Tuning a minibinder against CcmA

The starting design is a helical minibinder of 63 residues, modelled against CcmA, the ATP-binding protein of a heme ABC exporter from Chloroflexota. Every structure and outcome here is a computer prediction, untested by experiment.

The target: MASRESSSSNWAVEIQGLTKSFGPRTALRGIDLRITAGNSVAIFGPNGAGKTTLIKILATILKPSSGKIRLGGRDIQKNTEEIRRLVGVITHQTFLYSNLTAYENLDFYSRMFDVPHRRERIHEVLNIVGIPSRIHDRVGTLSRGTQQRISIARLLLSKPRIILLDEPETGLDQQATALLWNALRLEGEEQYTIIHTTHNLARGFETCDRMLILARGEIVFDRERSSMDLTDLTQAYQHFIEVTS

The starting binder: MKDELKDIAVDYMKKGESPETFARKLKKFLKKYGNRSLVEWVIDSLEYVGADKEDLDEVLSML

The two are predicted to dock like this:
């Protein structure tokens, strides 16, 4: 009796043969990756390994050169508007305009994402990040820490199911980073699917269920956290990335 | 002013307008209000929400 393979249809992220070239330089050389909904994945690798390129493609900021991508079961090229609401991203850019208020920044994005009940949602996300009284302050007059909180609020606006974190520790201070992870635990009725790129092995090991290493545009290591400890991960990283000489 | 610029951006992203049409609306906005830094931020933010970077660079070149 043939079984139905419903587990394969439950991928939050499905990438098949993904490549990306910038003229003669190839940043991604054939990525194959499947992530079960609700799982968190840490992707380690040095600068130039393709981490940011991968994140930008999944966030629809950058087009792939070839390959197939499905997010939440939807082809990324055929469902762009739905994908934009599904995905929340933190990169080194805040995407905040300093001469607009926190409210005005979030209102712009709420319109782009077709957020229902926009006014109420904007207040809700600013409450989640602990700055409800700052809603009408111009972003440029706010501390860096407050601006980081607004950037987290921006990520939460559309109630995304897939969270993309591109080395968030370099753009967020310790308090904002803790707030981000706490918000991801409390926001939503189901666990988020998280892709966390970082070169900080300890941080990625602490926060994610699955450990990947990306080198020269290829996934060279892929293991569950439960099958190893931090020493094992460190040894794998040295083997695939660092040269003993 | 701010609502008008947001409407221009929404039309571009949601209604499949060409880069040329988008640039024309932005030029009209700039002539009326003169706020180039806000216009440039809007263009940059559209990359974040999935607009084609080459198309956005074309728009910038027309301004």
């Amino acid at each position: 009796m043939a079984s139905r393979e419903s587990s394969s249809s439950n991928w939050a992220v499905e990438i098949q043969g993904l490549t990306k070239s910038f003229g003669p330089r190839t940043a991604l050389r054939g990525i194959d990756l499947r992530i079960t909904a609700g799982n968190s994945v840490a992707i380690f690798g040095p600068n130039g390994a393709g981490k940011t390129t991968l994140i930008k493609i999944l966030a629809t900021i950058l087009k792939p050169s070839s390959g197939k991508i499905r997010l939440g079961g939807r082809d990324i090229q055929k469902n762009t508007e739905e994908i934009r609401r599904l995905v929340g991203v933190i990169t080194h850019q805040t995407f905040l305009y300093s001469n607009l208020t926190a409210y005005e920044n979030l209102d712009f994005y709420s319109r782009m994402f077709d957020v229902p009940h926009r006014r109420e949602r904007i207040h809700e996300v600013l409450n989640i990040v602990g700055i409800p009284s700052r809603i009408h302050d111009r972003v440029g007059t706010l501390s860096r820490g407050t601006q980081q909180r607004i950037s987290i609020a921006r990520l939460l606006l559309s109630k995304p199911r897939i969270i993309l974190l591109d080395e968030p520790e370099t753009g967020l201070d310790q308090q904002a980073t803790a707030l981000l992870w706490n918000a991801l635990r409390l926001e939503g009725e189901e666990q988020y699917t998280i892709i966390h790129t970082t070169h900080n092995l300890a941080r990625g090991f602490e926060t994610c269920d699955r450990m990947l290493i990306l080198a020269r545009g290829e996934i060279v290591f892929d293991r569950e956290r439960s099958s190893m400890d931090l020493t094992d991960l460190t040894q794998a990283y040295q083997h695939f990335i660092e040269v003993t000489s | 002013m701010k609502d008008e610029l947001k409407d221009i951006a929404v039309d571009y992203m949601k209604k499949g307008e060409s880069p040329e049409t988008f640039a024309r609306k932005l030029k009209k906005f700039l002539k009326k209000y003169g706020n180039r830094s806000l216009v440039e931020w809007v263009i940059d933010s559209l990359e974040y929400v999935g607009a084609d970077k080459e198309d956005l660079d074309e728009v910038l070149s027309m301004l």

The binder's first and third helices lie across target F108, Y109 and M112. The first brings charged side chains to target E104, D107 and R111, while the third reaches a largely hydrophobic stretch from F95 to L100. All mutations are in the binder, and each mutant is built on and compared with the best design so far.

Does binding survive W41->V/Y48->M intact? W41 lies against target L96, Y97, L100, F108 and Y109, while Y48 sits among target V89, F95, Y109 and F113 and hydrogen-bonds to R154. No, predicted binding weakens sharply. The mutant has no reliable docked position, probably because two large rings are gone, though their contributions cannot be separated.

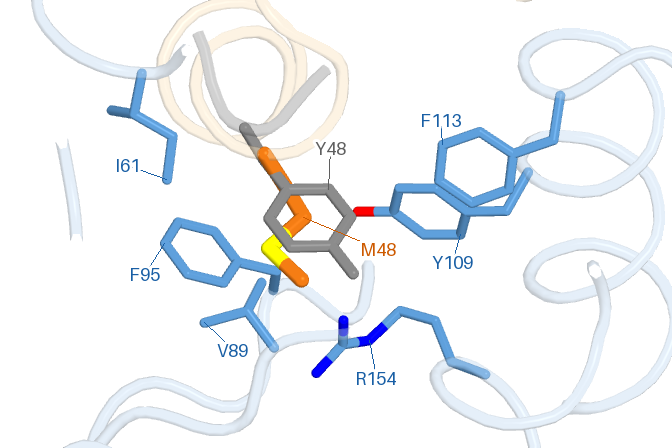
Y48->M beside target F95, Y109 and R154, with the old side chain gray, the new one orange and target residues blue. Dashes in these pictures mark polar contacts in a single prediction; the description keeps to bonds found in a majority of the models.

Is it true that Y48->F alone, removing the hydroxyl beside target R154, would cost some binding? False; it gains predicted binding and becomes the best design so far. F48 loses the hydrogen bond but touches target I61, V89, F95, Y109 and R154, and binder S45 gains a hydrogen bond to target Y109. This mostly greasy pocket seems to prefer a plain ring.

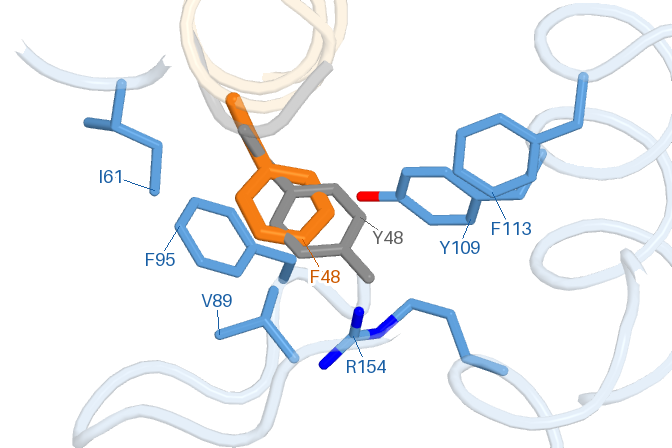
Y48->F among target I61, V89, F95, Y109 and R154.

Should L38->E/V49->A go into an affinity-maturation round? L38 rests against target Y97 and L100, and V49 against target Y109, M112 and F113. No; it is predicted to undermine binding. No dependable pose emerges. Adding charge at one hydrophobic contact and shrinking another could each be responsible.

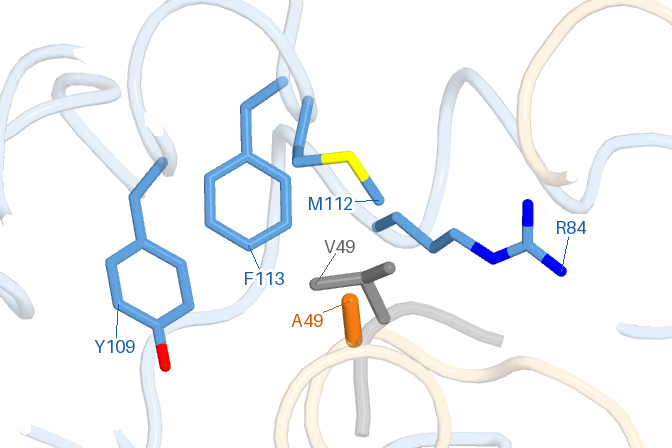
V49->A near target Y109, M112 and F113.

Is L38->N/D52->M affinity-enhancing, reducing or neutral? It replaces the same leucine, along with D52's salt bridge to target K63. The prediction is affinity-reducing, again without a settled pose. Asparagine may be too polar for target Y97 and L100, but the missing salt bridge could also matter.

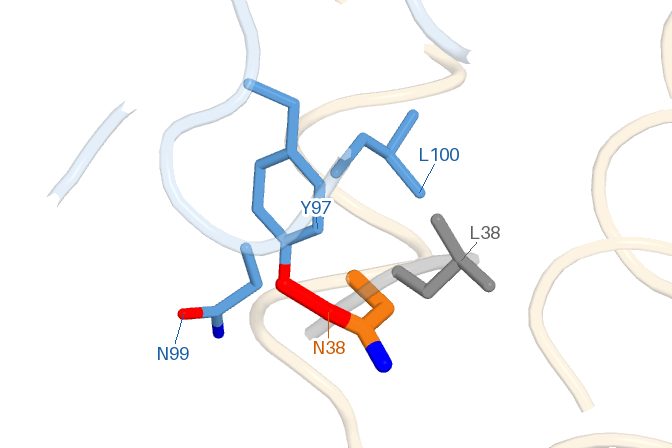
L38->N near target Y97, N99 and L100.

Could K2->Y/A9->S boost affinity? K2 touches target L100 and pairs with E104, while A9 only grazes target F108 and M112. Yes, the predicted boost is large, and both mutations are kept. Y2 spans target L100, E104, D107 and F108, hydrogen-bonding to D107 and the backbone of E104 and F108. S9 meets target F108. Tyrosine's mix of ring and hydroxyl is a plausible explanation, though serine may contribute.

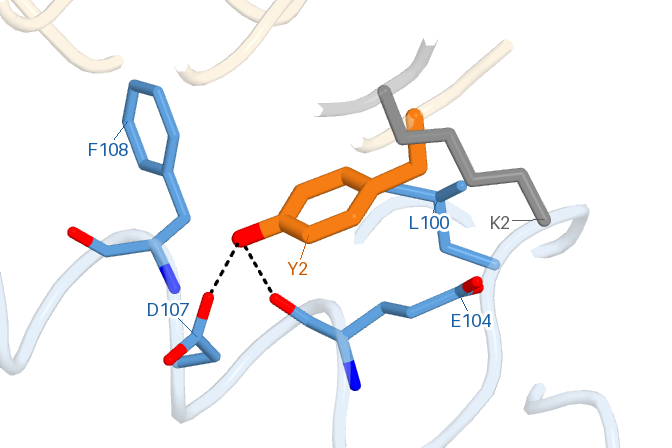
K2->Y beside target L100, E104, D107 and F108.

Does binding come through Y2->L/A51->W intact? This replaces that hydrogen-bonding tyrosine and enlarges an alanine that skims target R84. No, it weakens in the model. W51 lies against target R84, and L2 still reaches target L100, E104 and F108. Leucine cannot make the tyrosine's hydrogen bonds, which may explain the decline.

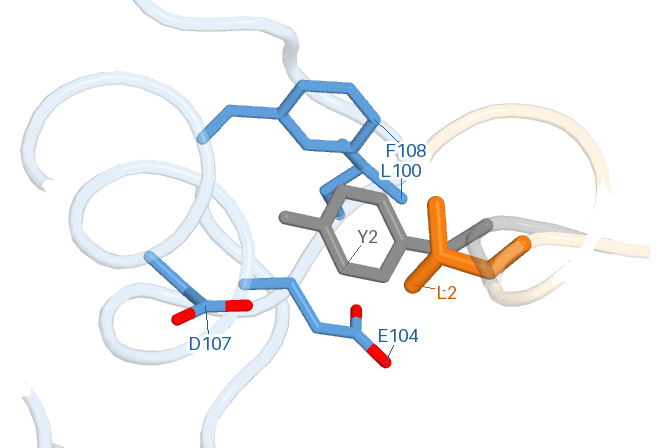
Y2->L beside target L100, E104, D107 and F108.

Is it true that L46->M/F48->L would cost binding? L46 covers target F108 and M112, and F48 contacts target I61, F95, Y109 and R154. True, much of the predicted binding is lost. M46 finds no lasting contact, and L48 no longer reaches target I61. Both remain hydrophobic, so shape seems to matter at one or both sites.

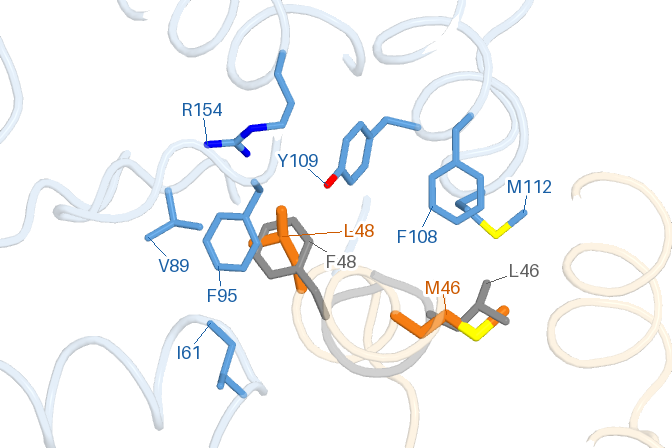
F48->L and L46->M near target I61, F95, F108 and M112.

Does K6->F/V49->Y belong in affinity maturation? K6 lies against the like-charged target R111, and V49 against target Y109, M112 and F113. No; modelled binding falls steeply. F6 reaches target L100, F108 and R111, but binder Y2 loses hydrogen bonds to target E104 and D107, and Y49 misses target M112. Either new ring may crowd its surroundings.

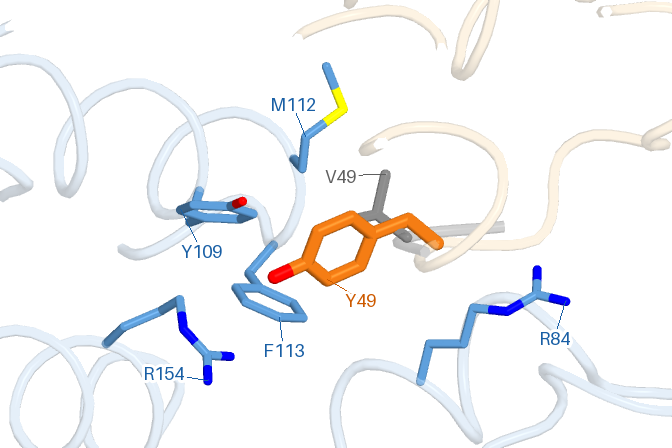
V49->Y near target R84, Y109, M112 and F113.

Which category fits V49->I/A51->F: enhancing, reducing or neutral? It changes the same valine and the alanine at the edge of target R84. It is predicted to be affinity-enhancing, and both mutations carry forward. I49 keeps valine's partners, and both new side chains touch target R84. Better hydrophobic coverage of the arginine's long side chain may be the shared benefit.

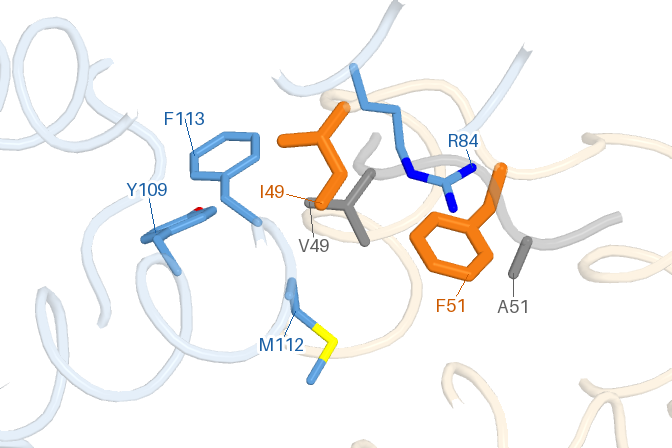
V49->I and A51->F beside target R84, Y109, M112 and F113.

Could Y2->L/L38->K strengthen binding? Y2 hydrogen-bonds around target E104 to F108, L38 rests on target Y97, and both touch target L100. No, it likely reduces binding greatly, and the model cannot place the binder with confidence. Lost hydrogen bonds and a charge against a hydrophobic surface are both plausible causes.

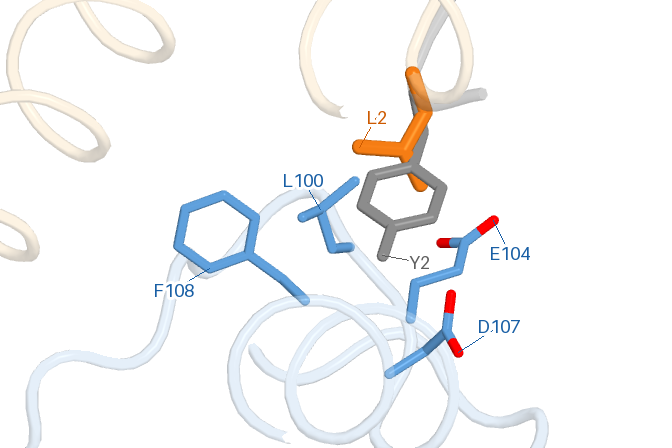
Y2->L near target L100, E104, D107 and F108.

Does binding survive I49->V/E54->N? I49 contacts target R84, Y109, M112 and F113, while E54 just brushes target K63. No, predicted binding weakens. V49 keeps all four partners and N54 makes no persistent contact, so the contacts explain little. A looser fit or the lost negative charge may be involved.

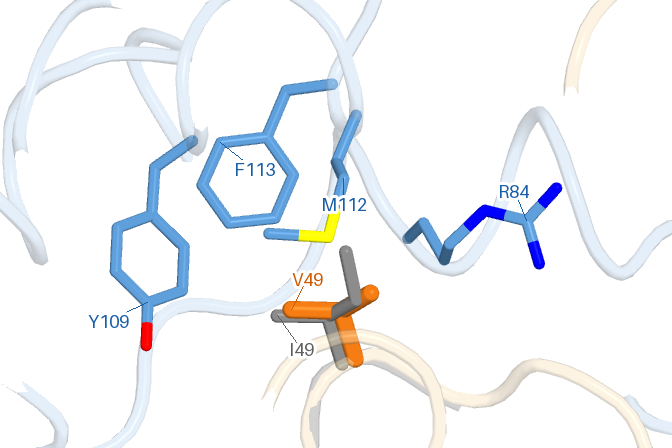
I49->V beside target R84, Y109, M112 and F113.

Is it true that L46->Q, changing the leucine over target F108 and M112, would cost binding? True, and the predicted loss is large. Q46 hardly reaches either residue, and binder Y2 loses hydrogen bonds to target D107 and F108. With methionine also losing contact here, this patch seems to want leucine's branched, nonpolar shape.

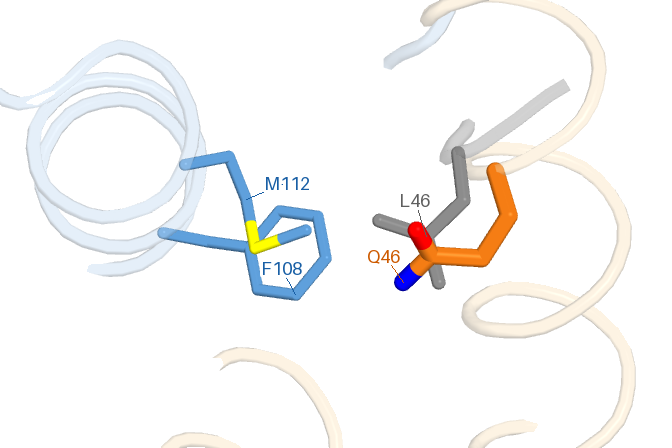
L46->Q beside target F108 and M112.

Should K6->Y, replacing the lysine next to positively charged target R111, go into affinity maturation? No; the model suggests it undermines binding. Y6 touches target D107, F108 and R111 and hydrogen-bonds to the E104 backbone, but binder Y2 loses all its hydrogen bonds to the target. As with phenylalanine, a ring here seems to compete with Y2.

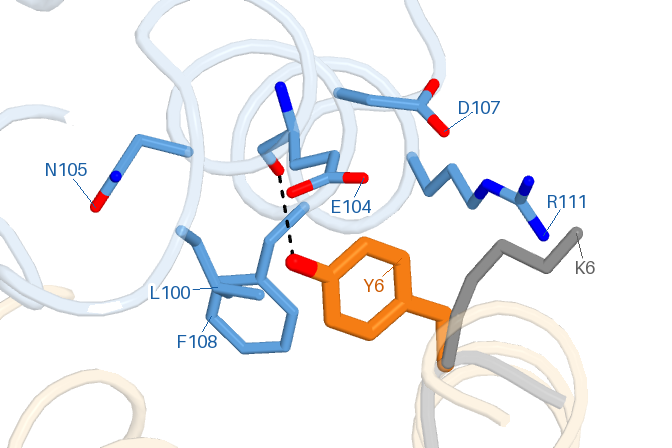
K6->Y near target E104, D107, F108 and R111.

Is Y2->K/F48->Y enhancing, reducing or neutral? It restores the original residues where Y2 spans target L100 to F108 and F48 meets target V89, F95 and R154. It is strongly affinity-reducing in the prediction. Y48 regains its hydrogen bond to target R154, but K2 holds no stable contact and binder S45 loses its bond to target Y109. Both reversions probably contribute.

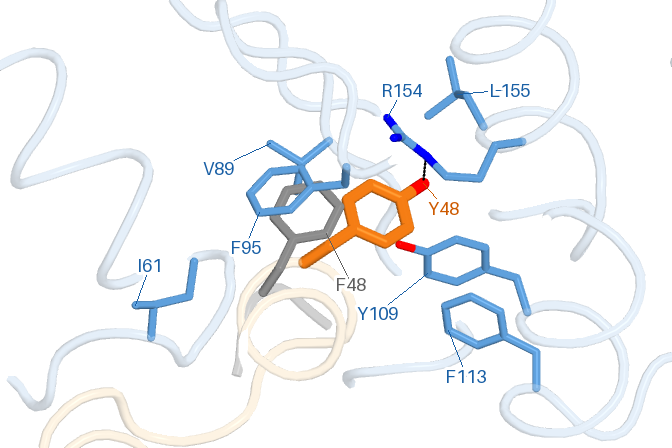
F48->Y among target V89, F95, Y109, F113 and R154.

Could S9->D, changing the small residue against target M112, raise affinity? No, computed binding drops sharply. D9 only skims target F108 and M112, and binder Y2 loses some contact with target F108. A carboxylate is probably costly beside this nonpolar surface, which accommodates alanine or serine.

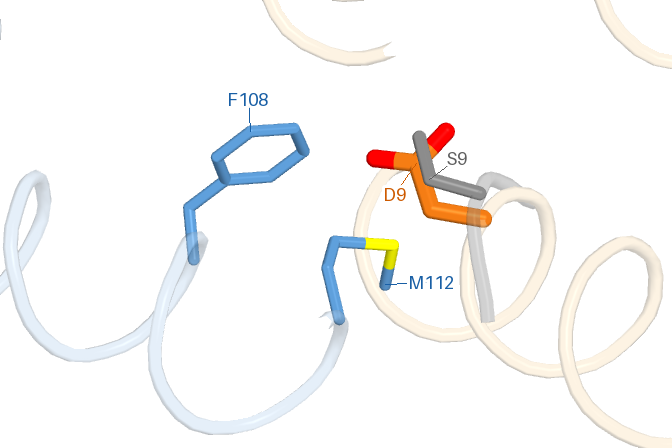
S9->D near target F108 and M112.

Does binding stay intact with Y2->K/D52->M, which replaces the tyrosine beside target D107 and the aspartate paired with target K63? No, it is predicted to weaken greatly. K2 forms a salt bridge with target E104 but misses D107 and F108, while M52 touches target K63 without pairing charges. Either loss could matter.

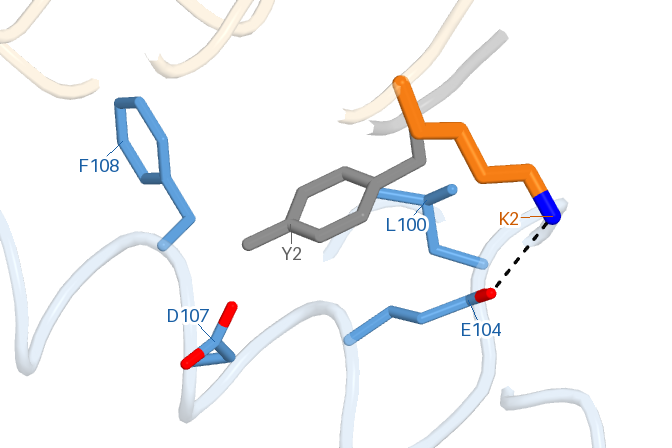
Y2->K beside target L100, E104, D107 and F108.

Is it true that G50->Q would cost binding, given that this loop glycine only brushes target A59, T60 and R84? True, predicted binding falls a long way. Q50 contacts target T60 and its backbone hydrogen-bonds to target R84, but binder D52 loses its salt bridge to target K63. The loop may need glycine's small size or backbone freedom.

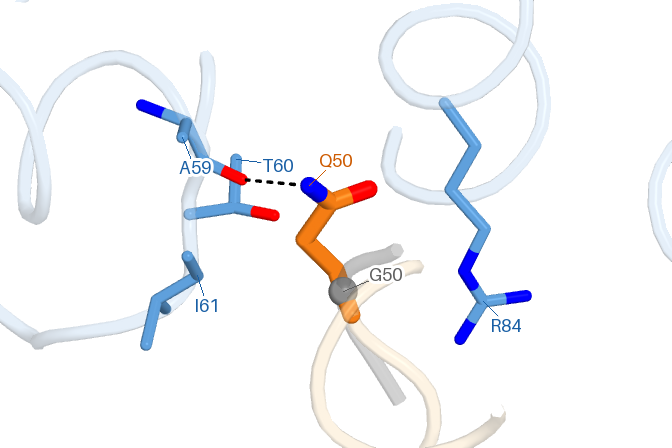
G50->Q near target A59, T60 and R84.

The best design overall combines K2->Y/A9->S/Y48->F/V49->I/A51->F. It has a confidently modelled interface and is predicted to bind far better than the start.

Its sequence: MYDELKDISVDYMKKGESPETFARKLKKFLKKYGNRSLVEWVIDSLEFIGFDKEDLDEVLSML

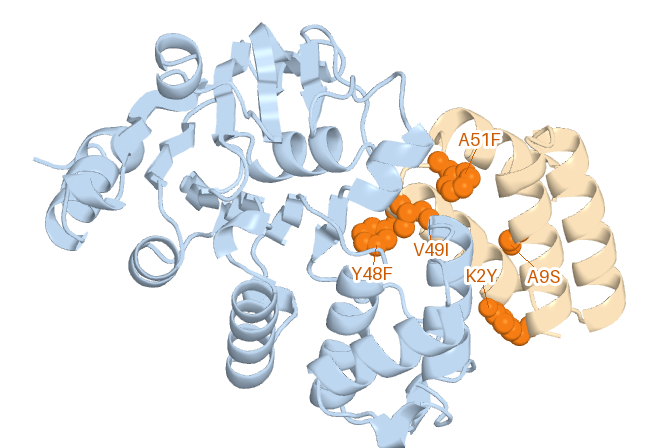
The final complex, with the target pale blue, the binder pale orange and side chains that differ from the start as orange spheres.

Against CcmA, the predictions favor a closely fitted hydrophobic center. The clearest preferences are binder F48 by target V89 and F95, and binder L46 over target F108 and M112. Evidence from paired mutations also supports binder L38 and W41 by target Y97 and L100, a medium branched residue at binder position 49, and F51 against target R84.

Around that center, the predictions favor tyrosine at binder position 2, hydrogen-bonding around target E104 to F108, a small uncharged residue at 9, glycine at 50 and, less certainly, aspartate at 52 facing target K63. They argue against rings at binder position 6, polar replacements at 38 or 46, and new contacts that come at the expense of those already made by Y2 or D52.